# Mutating a nanobody against 5-formyltetrahydrofolate cyclo-ligase

The surface this nanobody covers is a helical stretch of the target, with both greasy and charged side chains, beside a short loop and a strand. The target is 5-formyltetrahydrofolate cyclo-ligase from Tissierellia bacterium. All structures and binding effects here are computed estimates that no experiment has tested.

Target sequence: MSQNEKKTIRQQILEKRGKFFVTEDVEQASCVIMNRLKDEPAYQQAQTIMCFISFGTEVDTHQFIKQALHEGKRILVPYIASKKDGMKTSEIKDFSELEIGYFNILTPKSDYLRLTEERPDLVIVPGVAFSKDGYRIGYGGGFYDRYLGDQTDPSPRIAIGFQLQVVEQVPVEPFDIAVDKLITEQTVYTFAGQEAD

Starting nanobody: QVKLEESGGGSVQAGGSLRLSCAASGHIYGPYAMGWFRQVPGKEREGVARILIGTDITWYADSVRDRFTISQDNAKNTVYLQMNSLKLEDTAIYYCTLKASHGIDPSEKRYVWGQGTQVTVSS

A model of the two together, with the target as the first chain:
């Protein structure tokens, strides 16, 4: 059930996201999402934010990262040296410190690599599909579940995605980590345990 | 900088066919779409067709679906618009466009526009 079902959902959603890119105003949708993110108390209170560098047809994080740096936020970005080593984080101080790396994905230039184990005040979480109970299907590496699961003092976790990426259910494995909120261009989902208190 | 070179177009009788082409040059990182908008003088531009480069994912305006076909030759960084069963209402200036997934370095712009190619359909 789980492995083939995840692949099927991933493929279907990636196709929908590609269709969205060619048919709709993706830039405006990303802007709406980011404006909603900036209105969140978790964002407003955070000094250090871990945020993925968007690629492909994802919600665009590039301008958000630039704006957050300009506002004086500290930004940690994912760094993956190998699958074996998992995902680490590196602090960037300017978007120009990034270069195109493996698989045509932006990564810190070697001269600007600032690896850290610092706990961020907020983690912005990517995904391919998101369930209405706060779980997600990623790109297949398990990097975010491992990174979040390794936090002894969990950071707030806000996922961002387009509404088309929301599905009723995703397969959930032991140790999969739910997010606290999901922001789309249509709404903000708050999941149990975050806002109920 | 990313540049678009357009070719094709011209005049044809209703029911005829034309093929437009558009070649992109320059460096574009990340996914991008190419396609056409068209503009009748005095009206707003409207989308015609788009393709996400490197995939089968296409979009067509309802007015051209089943008559127009967009295709790609990735070796030449070129897209083609095959326009069949042309109607008088297809008369317009056709603009090649490139839509990048992220800002195009260094200008941060996401769209590149060609100069436009006149297509005229006569009865």
């Amino acid at each position: 059930m789980s492995q083939n079902e995840k692949k099927t959902i991933r493929q279907q959603i990636l196709e929908k996201r590609g269709k969205f890119f060619v048919t709709e105003d993706v830039e405006q949708a990303s802007c709406v999402i980011m404006n909603r993110l900036k209105d969140e108390p978790a964002y407003q209170q955070a000094q250090t934010i871990m945020c993925f560098i968007s690629f492909g047809t994802e919600v665009d994080t590039h301008q958000f990262i630039k704006q957050a740096l300009h506002e004086g936020k500290r930004i940690l970005v994912p760094y993956i040296a190998s699958k074996k080593d998992g995902m680490k984080t590196s602090e960037i101080k300017d978007f120009s410190e990034l270069e195109i790396g493996y698989f045509n994905i932006l990564t810190p230039k070697s001269d600007y690599l600032r690896l850290t184990e610092e706990r961020p005040d907020l983690v912005i979480v990517p995904g391919v599909a998101f369930s209405k109970d706060g779980y997600r299907i990623g790109y297949g590496g398990g990097f975010y579940d491992r990174y979040l699961g390794d936090q002894t003092d969990p950071s707030p976790r806000i996922a961002i995605g387009f509404q088309l990426q929301v599905v009723e259910q995703v397969p959930v494995e032991p140790f999969d980590i739910a997010v606290d909120k999901l922001i789309t261009e249509q709404t903000v989902y708050t999941f149990a345990g975050q806002e109920a208190d | 900088q990313v540049k678009l070179e357009e070719s094709g177009g011209g005049s044809v009788q209703a029911g005829g066919s034309l093929r437009l082409s558009c070649a992109a040059s320059g460096h574009i990182y990340g996914p991008y779409a190419m396609g056409w908008f068209r503009q009748v003088p005095g009206k707003e531009r409207e989308g015609v067709a788009r393709i996400l480069i490197g995939t089968d994912i296409t979009w067509y305006a309802d007015s051209v679906r089943d008559r127009f076909t967009i295709s790609q030759d990735n070796a030449k960084n070129t897209v083609y618009l095959q326009m069949n069963s042309l109607k008088l209402e297809d008369t317009a200036i056709y603009y090649c466009t490139l839509k990048a997934s992220h800002g195009i370095d260094p200008s941060e712009k996401r769209y590149v526009w060609g100069q436009g190619t006149q297509v005229t359909v006569s009865s």

Residues are numbered sequentially along each chain, without an antibody numbering scheme. Every mutation is in the binder, and each design is built on and compared with the current lead, initially the starting nanobody.

## P31L and T58S

What happens when Pro31 in CDR1 becomes leucine and Thr58 in CDR2 becomes serine?

Predicted affinity increases, and this design becomes the current lead. Leu31 lies against target Gly56, as proline did. Position 58 gives up a backbone hydrogen bond to target Lys19 and only grazes target Val22. Binder His102 gains contact with Gly56, while binder Glu108 loses its hydrogen bond to target Gln63. Replacing the rigid proline may let the loops settle better, but the credit cannot be divided between the mutations.

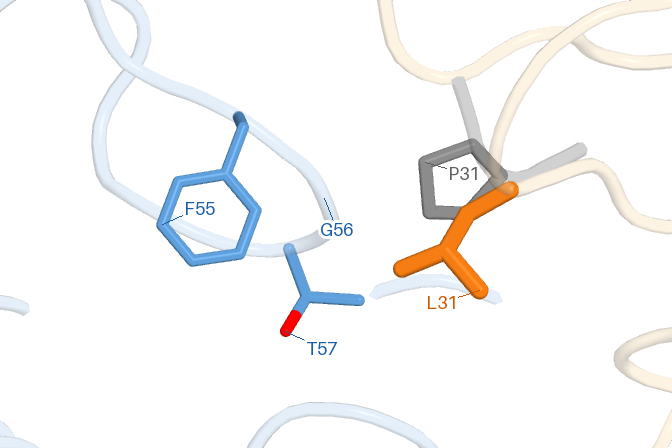
P31L beside target Phe55, Gly56 and Thr57, with the old side chain gray, the new one orange and the target's residues blue. Only one of the repeated predictions is pictured each time, with dashes for its possible hydrogen bonds; the text counts only contacts that most of the models share.

## W59D and S101H

How does the binder fare with aspartate at 59 in CDR2 and histidine at 101 in CDR3?

Predicted binding is reduced. Asp59 forms a salt bridge with target Lys19 but abandons tryptophan's contact with target Val22. His101 keeps target Phe21 and hydrogen-bonds to the backbone of target Glu58, yet both it and binder His102 lose target Gly56. An exposed salt bridge may be poor payment for lost nonpolar contact, though either mutation could be responsible.

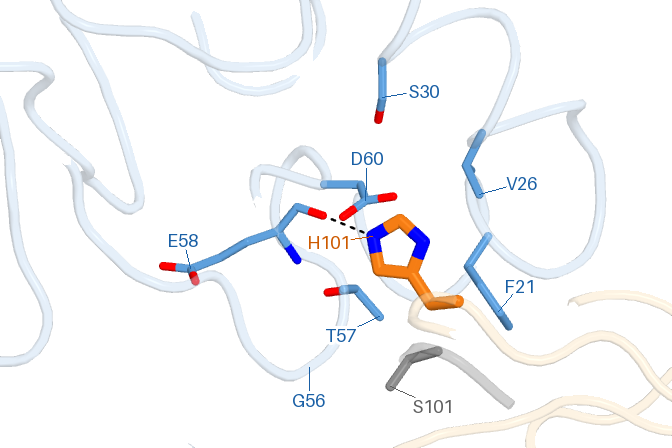
S101H among target Phe21, Val26, Gly56, Thr57 and Glu58.

## A100Y and K109A

What comes of enlarging Ala100 and trimming Lys109, both in CDR3?

The pair is expected to hurt. Tyrosine only brushes target Phe21, as alanine did, and position 109 has no lasting target contact in either form. Binder His102 loses target Gly56, so the cost may come indirectly, through the shape of the loop.

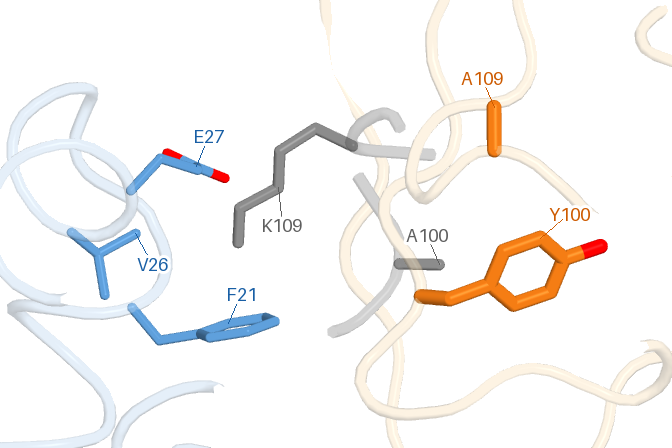
A100Y and K109A, with target Phe21, Val26 and Glu27.

## L52V

Does it matter if Leu52 in CDR2 is shortened to valine?

The modelled interaction gets much weaker. Valine still meets target Phe21 and adds target Val22, while binder Ile57 loses target Glu15. The contacts hardly explain so large a drop. Valine branches closer to the backbone and may fit less snugly against the aromatic ring.

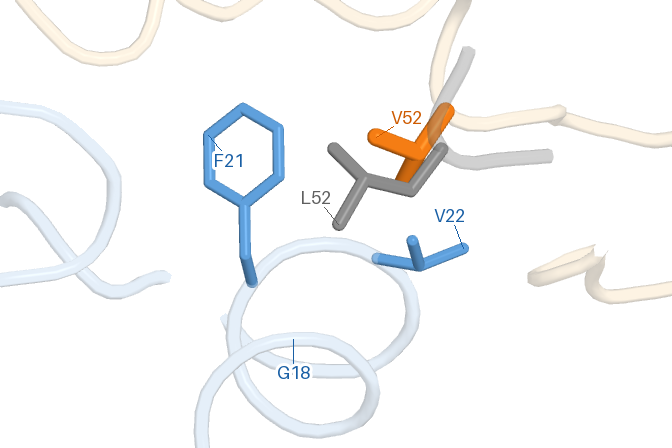
L52V next to target Gly18, Phe21 and Val22.

## S101N

What does asparagine do in place of Ser101?

Predicted affinity decreases. Serine nestles against target Phe21 and Gly56. Asparagine keeps Phe21 but trades the close fit at Gly56 for hydrogen bonds to the target backbone there and at Glu58. Polar groups must shed water to form such bonds, and this site may simply suit a smaller residue.

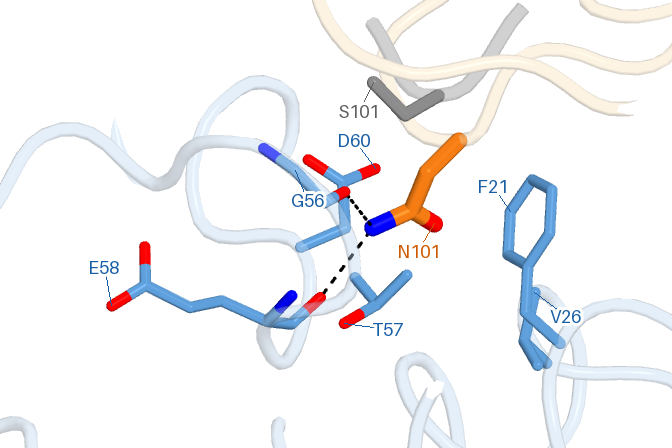
S101N with target Phe21, Gly56, Thr57 and Glu58.

## L31R and G103V

What follows from arginine at 31 in CDR1 together with valine at 103 in CDR3?

The modelled interaction gets stronger, and both mutations pass into the current lead. Arg31 rests against target Gly56, as leucine did, and neither residue at 103 holds a contact with the target. Valine might stiffen CDR3, or arginine might suit nearby acidic target residues, but the contacts do not account for the gain.

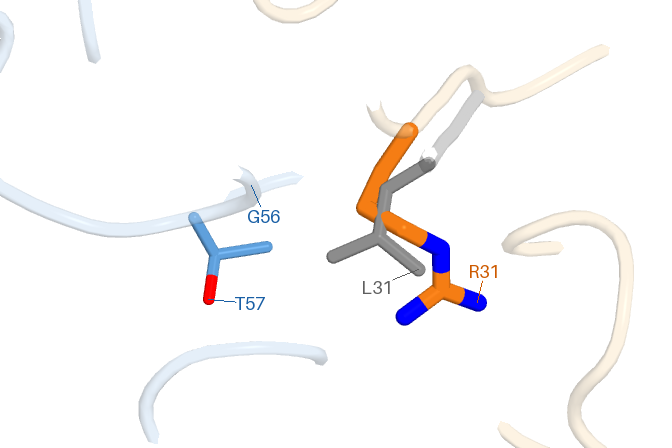
L31R beside target Gly56 and Thr57.

## G30R

What if Gly30 in CDR1 also becomes arginine?

Predicted binding is sharply reduced. Glycine merely skims target Phe55, whereas arginine reaches target Ile100 and Asn104, and neighboring binder Tyr29 loses target Leu106. The long side chain may displace the tyrosine, or the loop may need a backbone shape that glycine adopts easily.

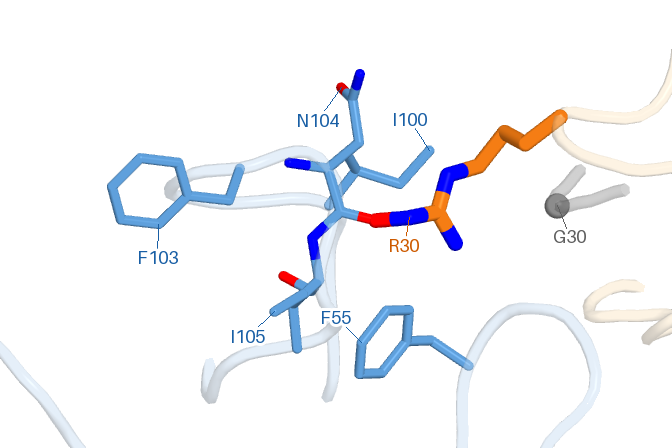
G30R near target Phe55, Ile100 and Asn104.

## K99L and H102G

How does CDR3 respond to leucine at 99 and glycine at 102?

This combination is predicted to be very harmful. Leucine keeps target Phe21 but cannot make lysine's hydrogen bonds to the backbone of target Phe21 and Glu24. Glycine gives up histidine's hydrogen bond to target Ser54 and its fit against target Phe55 and Gly56, leaving a faint touch on target His62. The binder shifts, and its Arg50 loses a hydrogen bond to the backbone of target Val22, suggesting that one or both of the replaced residues anchor it.

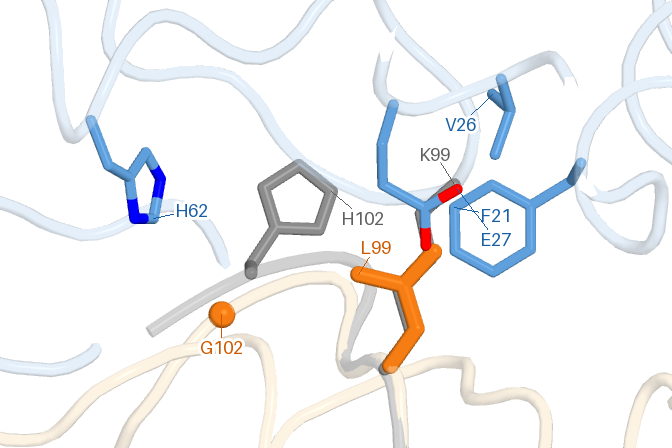
H102G and K99L with target Phe21, Val26, Glu27 and His62, the old binder laid onto the new pose.

## K99S and H102D

And with serine and aspartate at those same positions?

Predicted affinity falls steeply. Ser99 touches target Phe21 without lysine's hydrogen bonds. Asp102 bonds to the backbone of target Gly56 but loses the ring's contacts with target Ser54, Phe55 and His62. The binder moves again, taking its Tyr29 off target Phe55 and Leu106. Polarity alone seems not to replace reach and shape.

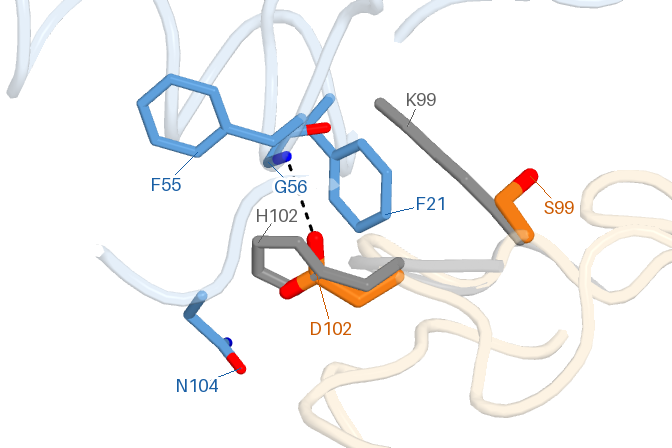
H102D and K99S with target Phe21, Phe55, Gly56 and Asn104, the old binder laid onto the new pose.

## Y32M and S101F

What is the effect of methionine at 32 in CDR1 with phenylalanine at 101?

The modelled interaction weakens greatly. Position 32 loses its marginal contact with target Phe21. Phe101 keeps target Phe21 and Gly56 and adds Thr57, but binder His102 loses Gly56 and its hydrogen bond to target Ser54. Crowding at 101 would fit the earlier designs there, although removing Tyr32 may contribute.

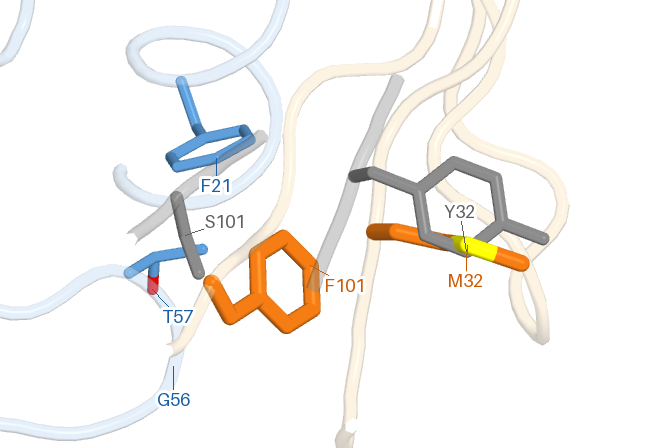
S101F and Y32M with target Phe21, Gly56 and Thr57.

## S58P and I104A

How do proline at 58 in CDR2 and alanine at 104 in CDR3 work out?

Together they are expected to hurt badly. Position 58 exchanges a glancing contact with target Lys19 for one with Val22. Ile104 grazes target His62 and Leu106, while alanine sits against target Ile100. These small differences leave the drop unexplained, though proline could strain the CDR2 backbone.

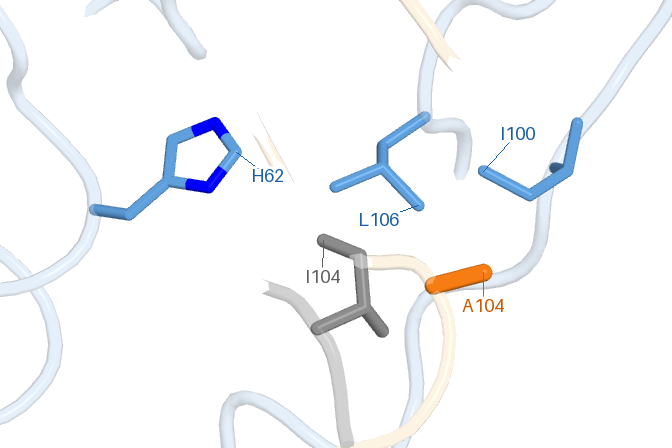
I104A near target His62, Ile100 and Leu106.

## R31Y and A100P

What results from tyrosine at 31 and proline at 100?

Predicted binding is greatly reduced. Each keeps its predecessor's contact, Tyr31 with target Gly56 and Pro100 faintly with target Phe21. Binder Arg50 gains a salt bridge to target Glu24, but binder Lys99 loses its bond to that residue's backbone and binder His102 leaves Gly56. Proline may distort CDR3, although tyrosine's share is unknown.

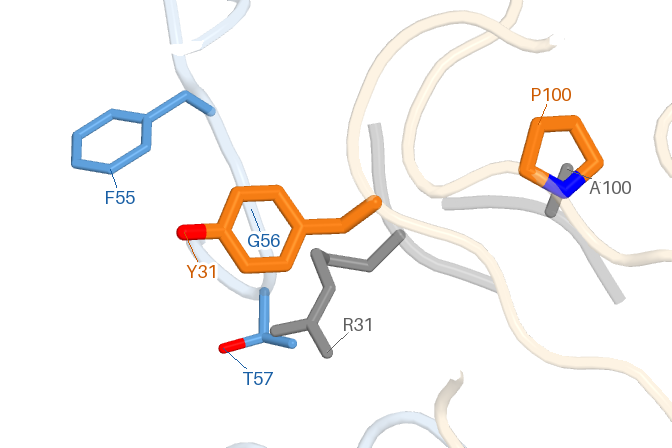
R31Y and A100P with target Phe55, Gly56 and Thr57.

## K99E and S101A

What happens if the charge at 99 is reversed and Ser101 loses its hydroxyl?

Predicted affinity decreases drastically. The complex cannot be modelled with confidence, so the new contacts are unknown. Glutamate cannot donate lysine's hydrogen bonds and would plausibly be repelled by target Glu24, Asp25 and Glu27. The effect of alanine cannot be separated out.

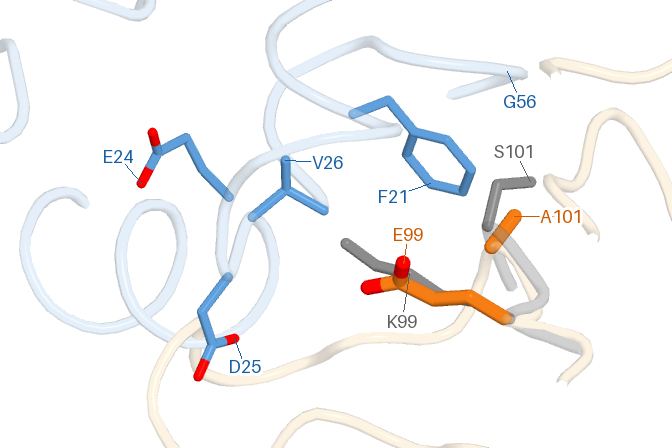
S101A and K99E laid onto the earlier design's pose, with target Phe21, Glu24, Asp25 and Gly56.

## I104W and R110A

What do tryptophan at 104 and alanine at 110 do in CDR3?

The modelled interaction becomes far weaker. Tryptophan finds no stable contact to replace isoleucine's light touch on target His62 and Leu106. Alanine removes arginine's salt bridges to target Glu27 and Asp60, and binder Tyr29 loses its hydrogen bond to the backbone of target Asn104. The missing charge is a likely cause, though it is not tested alone.

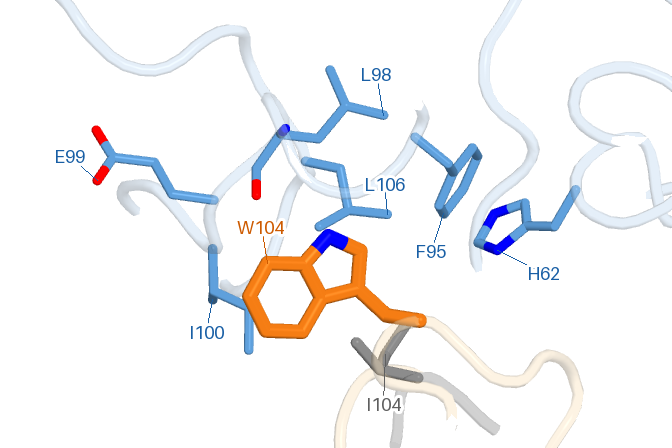
I104W near target His62, Ile100 and Leu106.

## K99H

How does histidine compare with lysine at 99?

Predicted binding is improved, making this design the current lead. Lysine's hydrogen bonds to the target backbone disappear, but histidine stays against target Phe21 and both touches and hydrogen-bonds to target Glu27. It appears to combine nonpolar contact with a well-placed hydrogen bond donor, which leucine, serine and glutamate may each fail to provide.

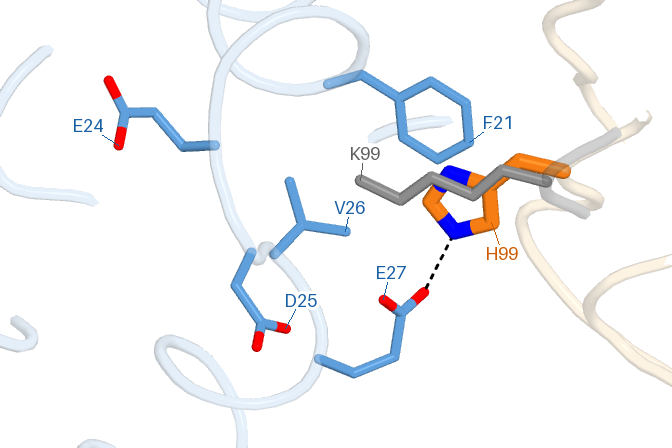
K99H among target Phe21, Glu24, Val26 and Glu27.

## The resulting nanobody

The best design carries P31R, T58S, K99H and G103V. Its interface is modelled with confidence, and its predicted binding is much improved over the start.

Final sequence: QVKLEESGGGSVQAGGSLRLSCAASGHIYGRYAMGWFRQVPGKEREGVARILIGTDISWYADSVRDRFTISQDNAKNTVYLQMNSLKLEDTAIYYCTLHASHVIDPSEKRYVWGQGTQVTVSS

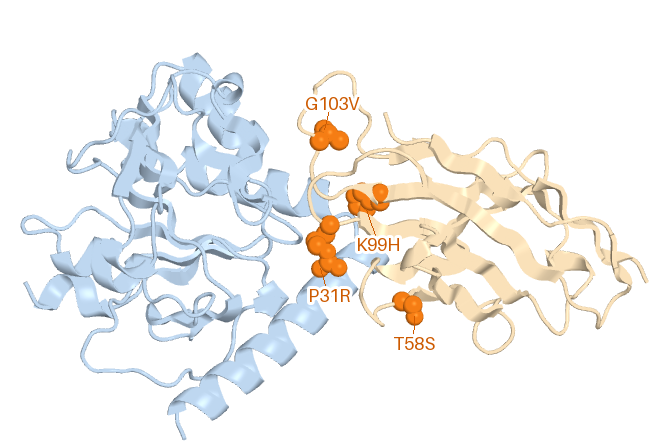
The whole final complex, with the target pale blue, the binder pale orange and side chains that differ from the start as orange spheres.

## What this target wants

The predictions favor a close fit around target Phe21, supplied by binder Ala33, Leu52, His99 and Ser101. Position 52 prefers leucine to valine, 99 suits a ring that can hydrogen-bond to target Glu27, and 101 does best with the small serine. Along the same target helix, binder Ile57 and Trp59 provide nonpolar contact, and Arg50 bonds to the backbone of target Val22.

They also favor keeping binder His102 against the target's Ser54–Gly56 loop, binder Arg110 paired with target Glu27 and Asp60, and binder Tyr29 on target Ile100, Asn104 and Leu106, with glycine beside it at 30.

The models argue against bulk at binder positions 30 and 101. More tentatively, since these mutations come in pairs, they disfavor an acid at 99, proline at 58 or 100, and loss of the side chains at 102 or 110. An added contact alone is no sign of better predicted binding, especially when it costs a neighbor its hold.